Mutating a nanobody against a DUF4258 domain-containing protein

The target was a bacterial protein containing DUF4258, a domain of unknown function, and the binder was a nanobody.

Target sequence: MPLNIEIIGSLAAGDQIALKRHSIVRMRQRRISADEVKEALLSCRLIEDYPTDRPLPSGLVLGYTANDRVIHVVVAIDEDEPMLWVITVYEPTIDEWEEGFDRRRTV

Starting nanobody: QVQLQESGGGLVQAGGSLRLSCAASGNISSILEMGWYRQAPGKEREFVAGIEFGIPFYADSVKGRFTISRDNAKNTVYLQMNSLKPEDTAVYYCAAGTRNPFFDYWGQGTQVTVSS

Predicted complex (target, then binder):
Amino acid sequence: MPLNIEIIGSLAAGDQIALKRHSIVRMRQRRISADEVKEALLSCRLIEDYPTDRPLPSGLVLGYTANDRVIHVVVAIDEDEPMLWVITVYEPTIDEWEEGFDRRRTV
Amino acid sequence: QVQLQESGGGLVQAGGSLRLSCAASGNISSILEMGWYRQAPGKEREFVAGIEFGIPFYADSVKGRFTISRDNAKNTVYLQMNSLKPEDTAVYYCAAGTRNPFFDYWGQGTQVTVSS
């Protein structure tokens, strides 16, 4: 099932965000703060949907920080708890992504 | 749903080299990161090296001696271990991080023994 972007924004606004331990390490390495992740999630766009993922539906979202930094966030949604899980986060590069950072480059 | 198979372990003299391989199968499209951990007798499992989106990262104890790489066509990650020391002796485990927030996948481990 496709992720509902409005649920992502709602959970982020309510501070219902959990970080996979992997994502905490990557945030430090990539110098992306928890505040920046929340900023990006509040008004993000779904750019990839992973409907076959289990146990939770997941996706890749694109968002902007307050200072116009572009970040990608891999998320999963637990609607029952509820909780927005942040799996990993990174700043996309033009080497891998087309301008606008919402479509992967092909060779 | 992800299976990991390590190979390449063995016995080697101090200063020598080994190359570990880890082949992934199953739901490989969900894999975000692959890497290596190790566990020496009587010690906790510790991180060695990982690779995510083509970017490698290493524990301080192995920087400059170990190199991780990934062959996307074969869904295989390699750990080239050079300048091996007796303290590198451990069971080496391949690990894969996926979009699953609750757990990662692990191989069965391969023994590396470095004799002085």
């Amino acid at each position: 099932m496709p992720l509902n972007i409005e649920i992502i924004g709602s959970l982020a606004a309510g501070d219902q965000i959990a970080l996979k331990r992997h994502s905490i390490v990557r945030m430090r390495q990539r110098r992306i703060s928890a505040d920046e992740v929340k900023e990006a999630l509040l008004s993000c766009r779904l750019i990839e949907d992973y409907p076959t993922d289990r146990p939770l539906p997941s996706g890749l979202v694109l968002g902007y920080t307050a200072n116009d930094r572009v970040i990608h966030v891999v998320v999963a949604i637990d609607e029952d708890e509820p909780m927005l899980w942040v799996i990993t986060v990174y700043e996309p590069t033009i080497d891998e992504w087309e301008e606008g950072f919402d479509r992967r480059r092909t060779v | 749903q992800v299976q990991l198979q390590e190979s390449g372990g063995g016995l080697v003299q101090a200063g020598g080299s080994l190359r570990l391989s880890c082949a992934a199968s199953g739901n490989i499209s969900s894999i975000l990161e692959m890497g290596w951990y190790r566990q020496a007798p009587g010690k906790e499992r510790e991180f060695v090296a990982g690779i995510e989106f083509g970017i490698p990262f290493y524990a301080d104890s192995v920087k400059g001696r170990f190199t991780i790489s990934r062959d996307n066509a074969k869904n295989t990650v390699y750990l080239q271990m050079n300048s091996l020391k007796p303290e590198d002796t451990a069971v080496y485990y391949c690990a894969a991080g996926t979009r699953n927030p609750f757990f990662d996948y692990w191989g069965q481990g391969t023994q590396v023994t470095v004799s002085s």

The site combined a basic helix bearing His22, Arg26 and Arg30, a largely hydrophobic stretch of sheet including Val74, Trp85, Ile87 and Tyr90, and loops carrying Lys20, Asp53, Pro55 and Leu56. Numbering runs sequentially along each chain, without an antibody scheme. Every structure and outcome here was computed, and none was measured.

1. The mutant E52D, R99I was strongly disfavored by the calculation relative to the starting design. The binder's Glu52, in CDR2, had formed salt bridges with the target's Arg26 and Arg30, while Arg99, in CDR3, lay against Tyr50, Ser58 and Val74 and paired with Asp53. Aspartate has less reach and isoleucine has no charge, so either could have mattered. No reliable pose emerged.

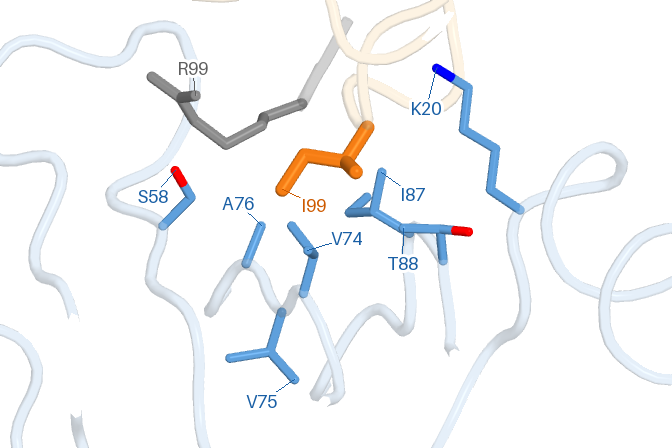
R99I overlaid on the earlier pose near Ser58, Val74 and Ile87, with the old side chain gray, the new one orange and target residues blue. Here and below, any dashes link polar atoms that lie close in one sampled model; a bond that most other predictions lack is treated as absent in the text.

2. With L32E and R99Y, the modelled interface deteriorated sharply, leaving the binder's position uncertain. Leu32, in CDR1, had only grazed the target's Val74, Ile87 and Thr88. Glutamate would bring a charge to that mostly nonpolar patch, and tyrosine at 99 could not keep the salt bridge to the target's Asp53.

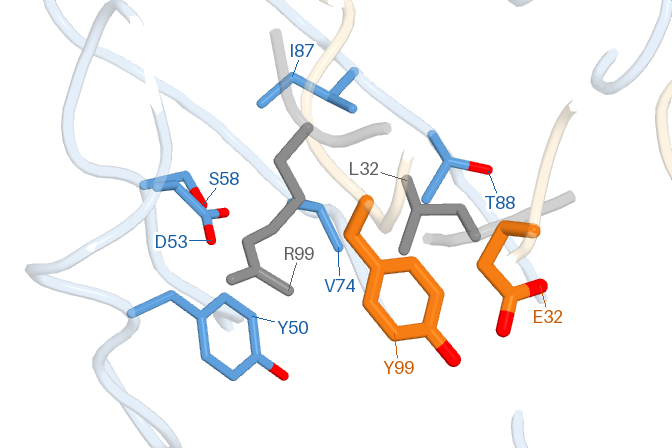
R99Y and L32E with the target's Tyr50, Asp53, Val74 and Ile87.

3. E33Q with P101I was predicted to be very damaging. Glu33, in CDR1, had hydrogen-bonded to the target's His22 and paired with Arg26; Pro101, in CDR3, had nestled among Leu56, Ala76, Trp85 and Ile87. The model gave no dependable placement, perhaps because a charge was removed, perhaps because the loop lost proline's rigidity.

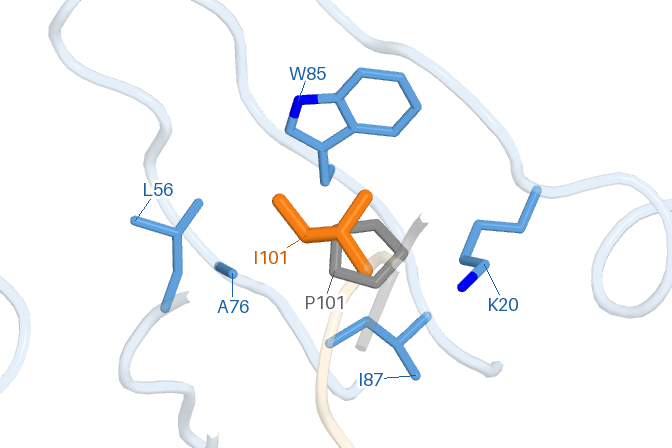
P101I among the target's Leu56, Ala76, Trp85 and Ile87.

4. The CDR3 mutant R99Y, N100Q, F102N was far inferior by the score and had no settled pose. Asn100 had touched the target's Pro55 and made a backbone hydrogen bond with Lys20, and Phe102 had covered Pro55, Leu56 and Trp85. A small amide seemed a poor substitute for that ring, but Arg99 was gone too, so the cause stayed open.

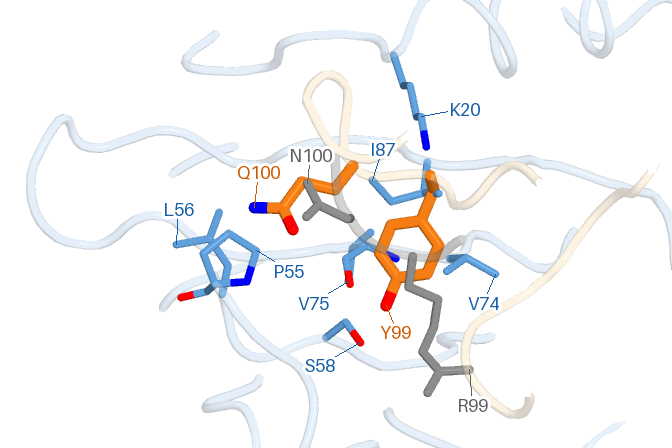
R99Y and N100Q overlaid on the earlier pose near the target's Lys20, Pro55, Ser58 and Val74.

5. T98N and F102L, both in CDR3, were predicted to be severely harmful together. Thr98 had bonded to the target's Lys20 through backbone, which asparagine could in principle preserve. Suspicion therefore fell on leucine, which offers Pro55, Leu56 and Trp85 less surface than phenylalanine, although no trustworthy complex was available to check.

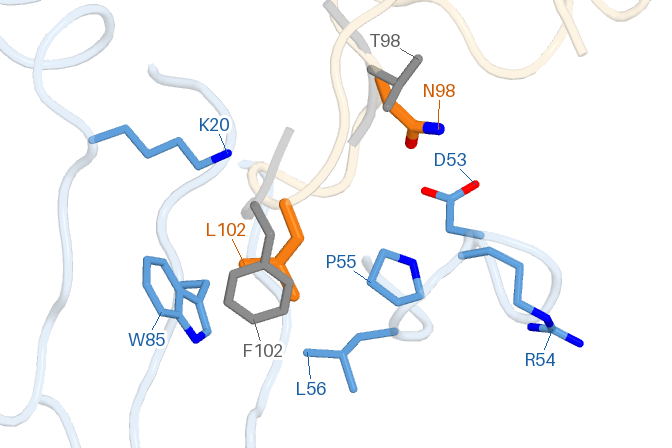
F102L and T98N beside the target's Lys20, Pro55, Leu56 and Trp85.

6. For F57K with G97H, the modelled interface improved. In CDR2, Phe57 had rested on the target's Arg26, whereas lysine found no lasting partner. In CDR3, Gly97 had made no stable contact, but histidine leaned against the target's Lys20 and His22 and hydrogen-bonded to Lys20 and the Ile87 backbone. Filling that space was the likelier source of the gain. This mutant became the best design so far.

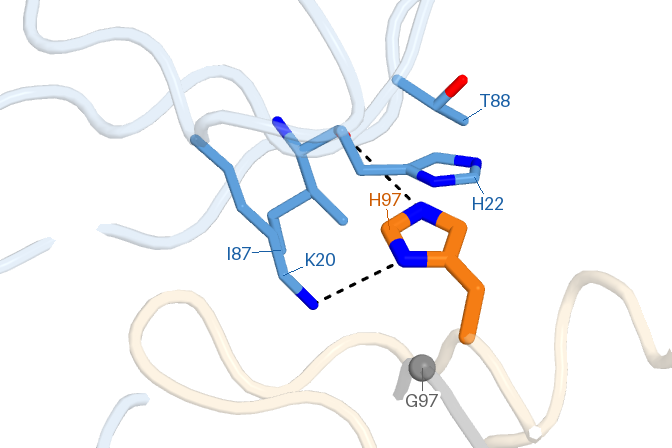
G97H with the target's Lys20, His22, Ile87 and Thr88.

7. The calculation favored L32Y with F103N. The binder's Leu32 had by now settled against the target's Val74; the larger tyrosine met His22, Ile87 and Thr88 instead. In CDR3, Phe103 had scarcely reached the target's Lys20, while Asn103 made a backbone hydrogen bond to it. Either could have helped, and both were carried into the new best design so far.

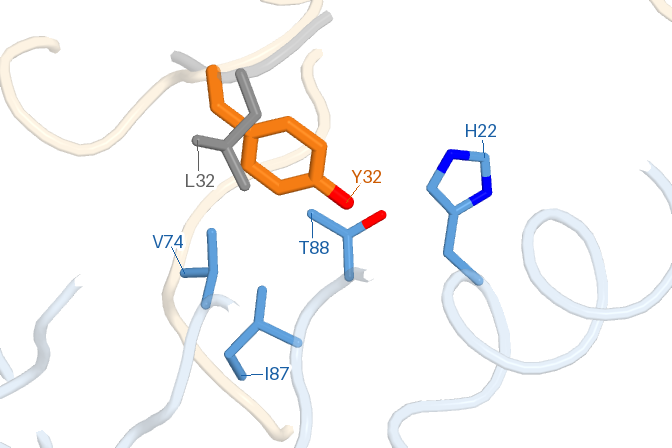
L32Y near the target's His22, Val74, Ile87 and Thr88.

8. R99L plus P101F was heavily disfavored, and the binder could not be placed with confidence. Leucine could not reproduce Arg99's bonds to the target's Asp53 and Ser58. Phenylalanine may also have been too bulky for the space Pro101 occupied beside the target's Ala76, Trp85 and Ile87.

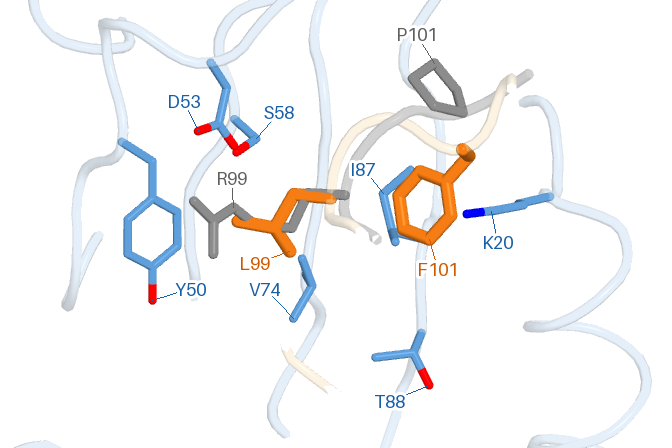
R99L and P101F overlaid on the earlier pose near the target's Tyr50, Asp53, Ser58 and Ile87.

9. I55L with N103S was predicted to be harmless, though no improvement. Leucine in CDR2 touched the target's Glu96 just as isoleucine had, and Ser103 kept the backbone hydrogen bond to Lys20, which evidently did not need asparagine's side chain. Neither mutation was retained.

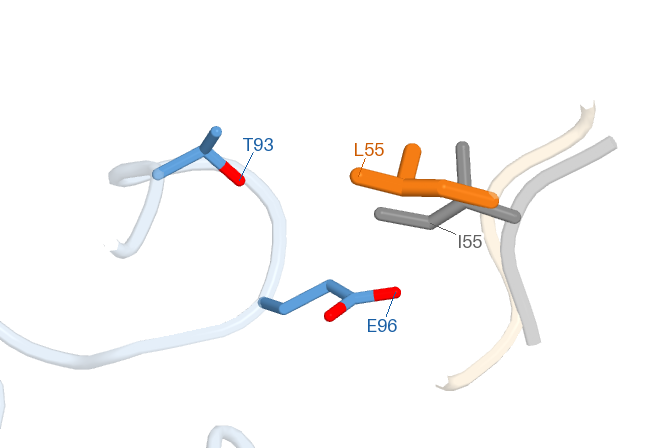
I55L beside the target's Thr93 and Glu96.

10. Under F102V and N103K, the modelled interface deteriorated badly. Valine is probably too short to span the target's Pro55, Leu56 and Trp85 as Phe102 had, and lysine would put a positive charge where Asn103 had bonded to the target's Lys20. Without a credible pose, both explanations remained inferences.

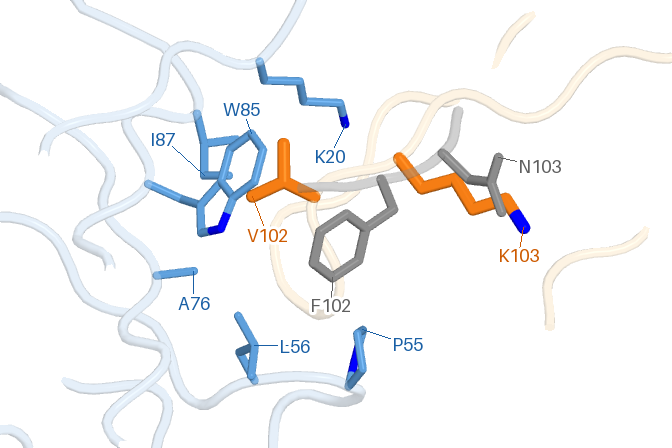
F102V and N103K overlaid on the earlier pose near the target's Lys20, Pro55, Leu56 and Trp85.

11. The CDR1 mutant N27G, Y32W, E33V was predicted to be highly damaging and adopted no reliable position. Asn27 had no regular partner to lose. Tryptophan might have crowded Tyr32's place against the target's His22, Ile87 and Thr88, and valine could make neither of Glu33's polar links to His22 and Arg26.

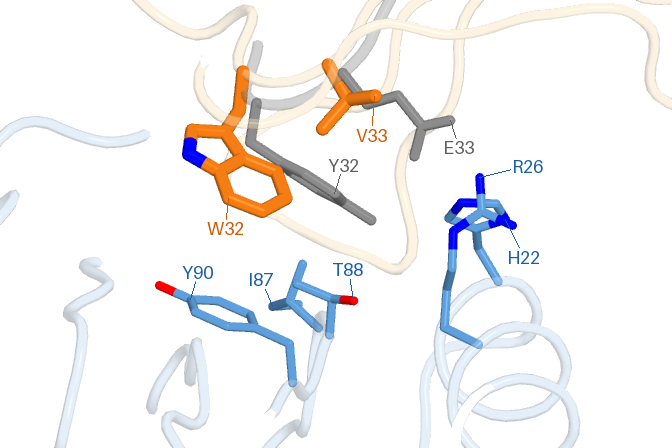
Y32W and E33V overlaid on the earlier pose near the target's His22, Arg26, Ile87 and Thr88.

12. Y32W, I55F and P101N together were greatly inferior by the score. Larger rings replaced the binder's Tyr32, beside the target's His22, and Ile55, beside Glu96. Asparagine meanwhile exchanged Pro101's rigid ring for a polar group facing Ala76, Trp85 and Ile87. The pose was too uncertain to tell these effects apart.

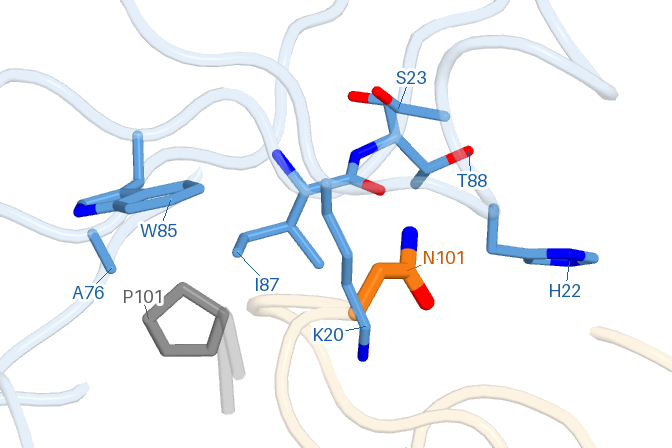
P101N overlaid on the earlier pose near the target's Ala76, Trp85 and Ile87.

13. The calculation went strongly against E33Q with D104T and found no convincing pose. Glu33 had formed a salt bridge with the target's Arg26, and Asp104, in CDR3, another with Lys20. Both replacements were polar but neutral, suggesting that this basic surface needed at least one of those charges.

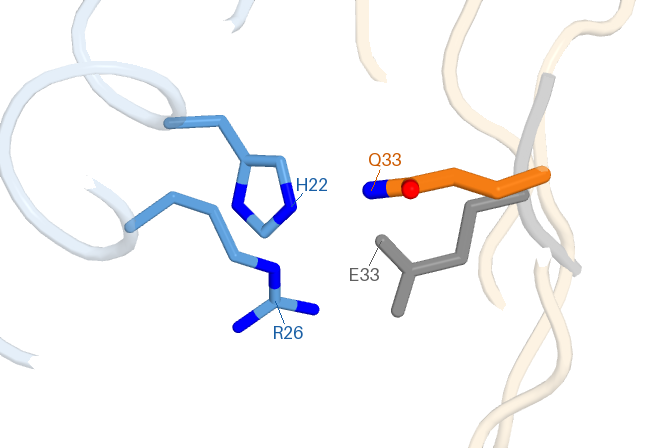
E33Q overlaid on the earlier pose beside the target's His22 and Arg26.

14. Y32L, F53L, K57D was predicted to be harmful, although the complex held. Leu32 kept only the target's Ile87 from tyrosine's partners. In CDR2, Phe53 had covered Thr88 and Tyr90, but leucine reached just Tyr90. Asp57 gained a hydrogen bond to the target's Gln29, which apparently did not offset the thinner packing and the loss of Asn103's bond to Lys20.

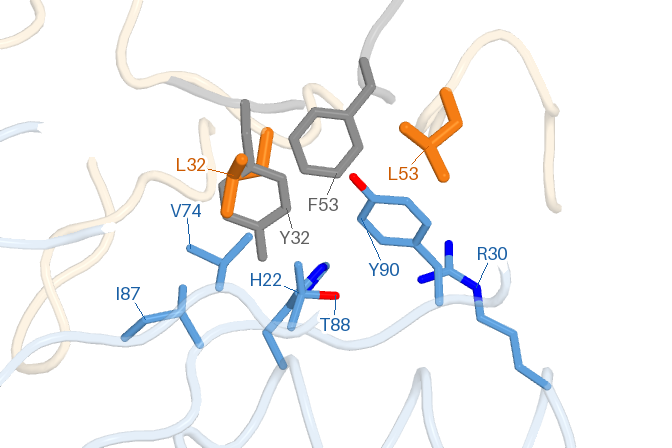
Y32L and F53L near the target's His22, Ile87, Thr88 and Tyr90.

15. F53L, F102Y and D104N were predicted to be very damaging in combination, with the binder's placement unresolved. Besides shrinking the side chain over the target's Thr88 and Tyr90, they added a hydroxyl near Pro55, Leu56 and Trp85 and removed the charge facing Lys20. F53L had been compatible with a pose in the previous mutant, which pointed toward the CDR3 mutations.

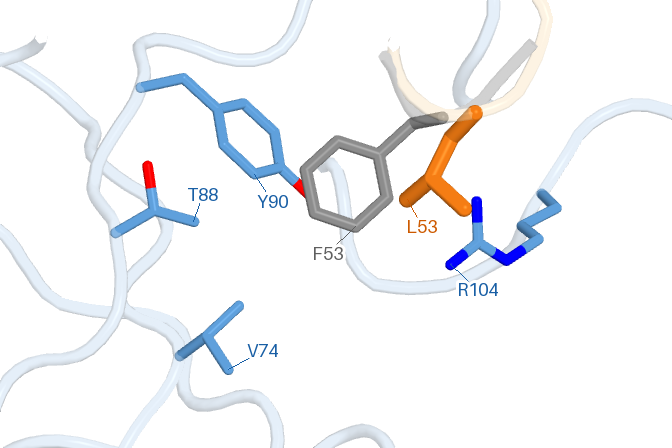
F53L overlaid on the earlier pose near the target's Thr88 and Tyr90.

16. Y32L, F53V, K57E was predicted to be advantageous. Leu32 returned to the target's Val74, and Val53 gave up Thr88 but touched Tyr90, Glu96 and Trp97. Where lysine had been idle, Glu57 lay along Gln29 and formed a salt bridge with Arg30, while Glu52 lost its bridge to Arg26. Mutant 14 had shared Y32L, so the difference between them lay at 53, 57 or both; glutamate plausibly reached a charge that aspartate could not. This became the best design so far.

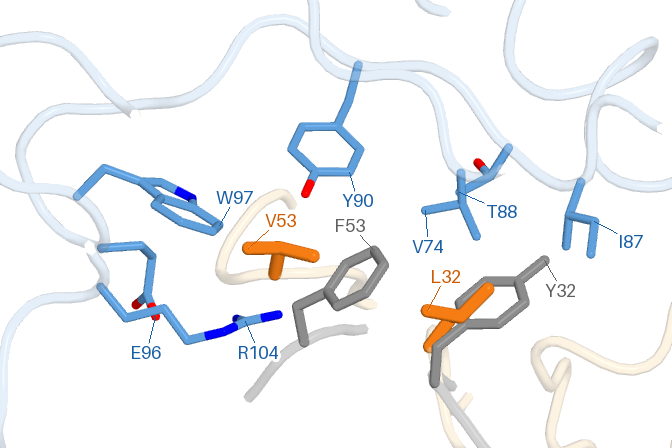
F53V and Y32L with the target's Val74, Tyr90, Glu96 and Trp97.

17. The CDR3 mutant T98K, N100S was inferior by the score. Both positions kept their backbone hydrogen bonds to the target's Lys20, but serine lost Asn100's contact with Pro55. The binder's Arg99 also eased away from Ser58, and Phe102 from Leu56. The loop appeared less well seated, whether from the shorter side chain or the added charge.

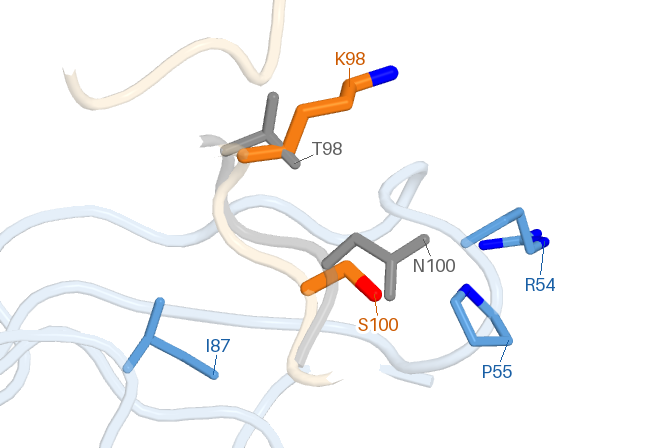
N100S and T98K near the target's Arg54, Pro55 and Ile87.

18. I28T in CDR1 and P56I in CDR2 were predicted to be tolerated, with essentially no change. Neither position engaged the target consistently before or after, and a hydrogen bond to the target's His22 merely passed from the binder's Glu52 to Glu33. The best design so far stayed as it was.

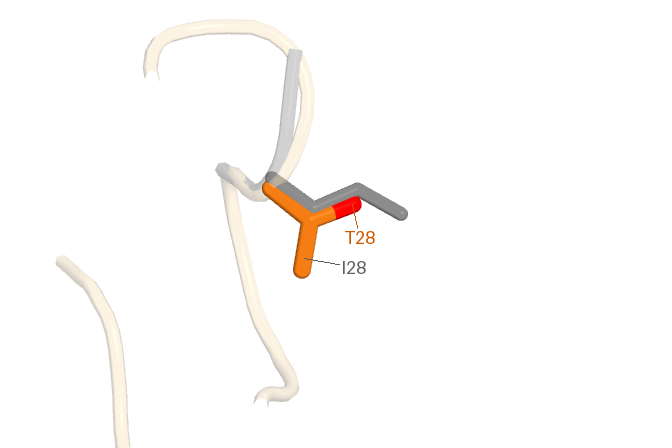
I28T, with no target residue close enough to be drawn.

19. E57Y with H97I left the modelled interface about as good as before. Tyr57 traded the salt bridge with the target's Arg30 for a hydrogen bond and lay against Arg26 and Gln29, while the binder's Glu52 regained its bridge to Arg26. Ile97 still touched the target's His22 but lost histidine's hydrogen bond to it. Gains and losses may have cancelled, and neither mutation was kept.

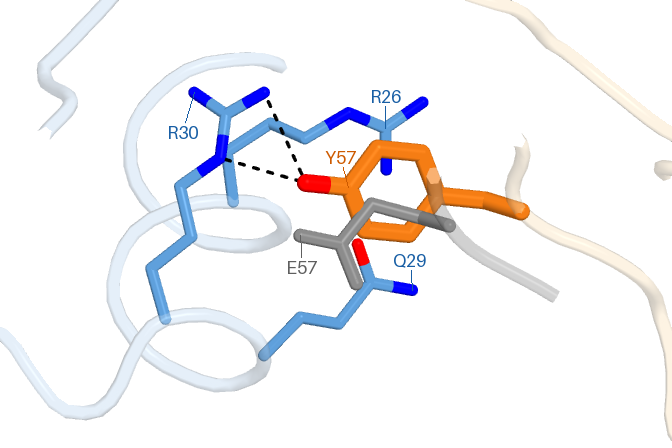
E57Y beside the target's Arg26, Gln29 and Arg30.

The overall best was mutant 16, far superior to the start by the score and with a confidently predicted interface. It carried F53V, F57E, G97H and F103N, with position 32 back at leucine.

Final nanobody: QVQLQESGGGLVQAGGSLRLSCAASGNISSILEMGWYRQAPGKEREFVAGIEVGIPEYADSVKGRFTISRDNAKNTVYLQMNSLKPEDTAVYYCAAHTRNPFNDYWGQGTQVTVSS

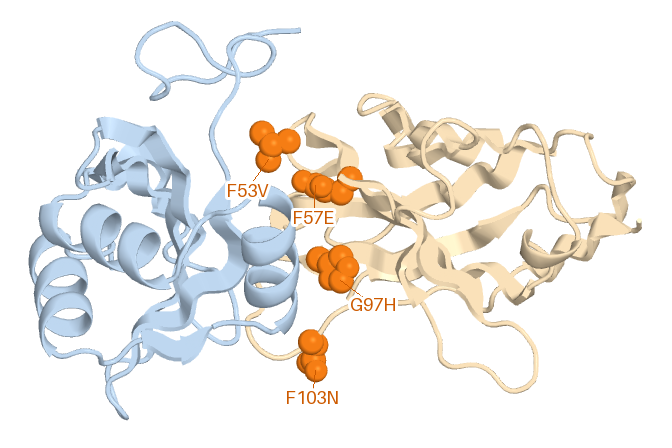
The final complex, with the target pale blue, the binder pale orange and side chains that differ from the start as orange spheres.

What did this target want? The predictions favored an intact CDR3 core: Arg99 to cross the target's Tyr50, Ser58 and Val74 and pair with Asp53, compact Pro101 against Ala76, Trp85 and Ile87, and Phe102 over Pro55, Leu56 and Trp85. Every mutant that altered one of these fared far worse, though always alongside other mutations.

They also favored acids facing the target's basic residues, with Glu33 at Arg26, Glu52 at Arg30 and Asp104 at Lys20, which was further held by backbone bonds at binder positions 98, 100 and 103. Around that core there was more latitude. The best-scoring designs had glutamate or tyrosine at 57 to reach the helix, histidine or isoleucine at 97 against the target's His22, and valine at 53 beside Tyr90; asparagine or serine served at 103. On these predictions, a designer should avoid replacing the core, neutralizing or shortening the acids at 33, 52 and 104, or putting tryptophan or glutamate at 32.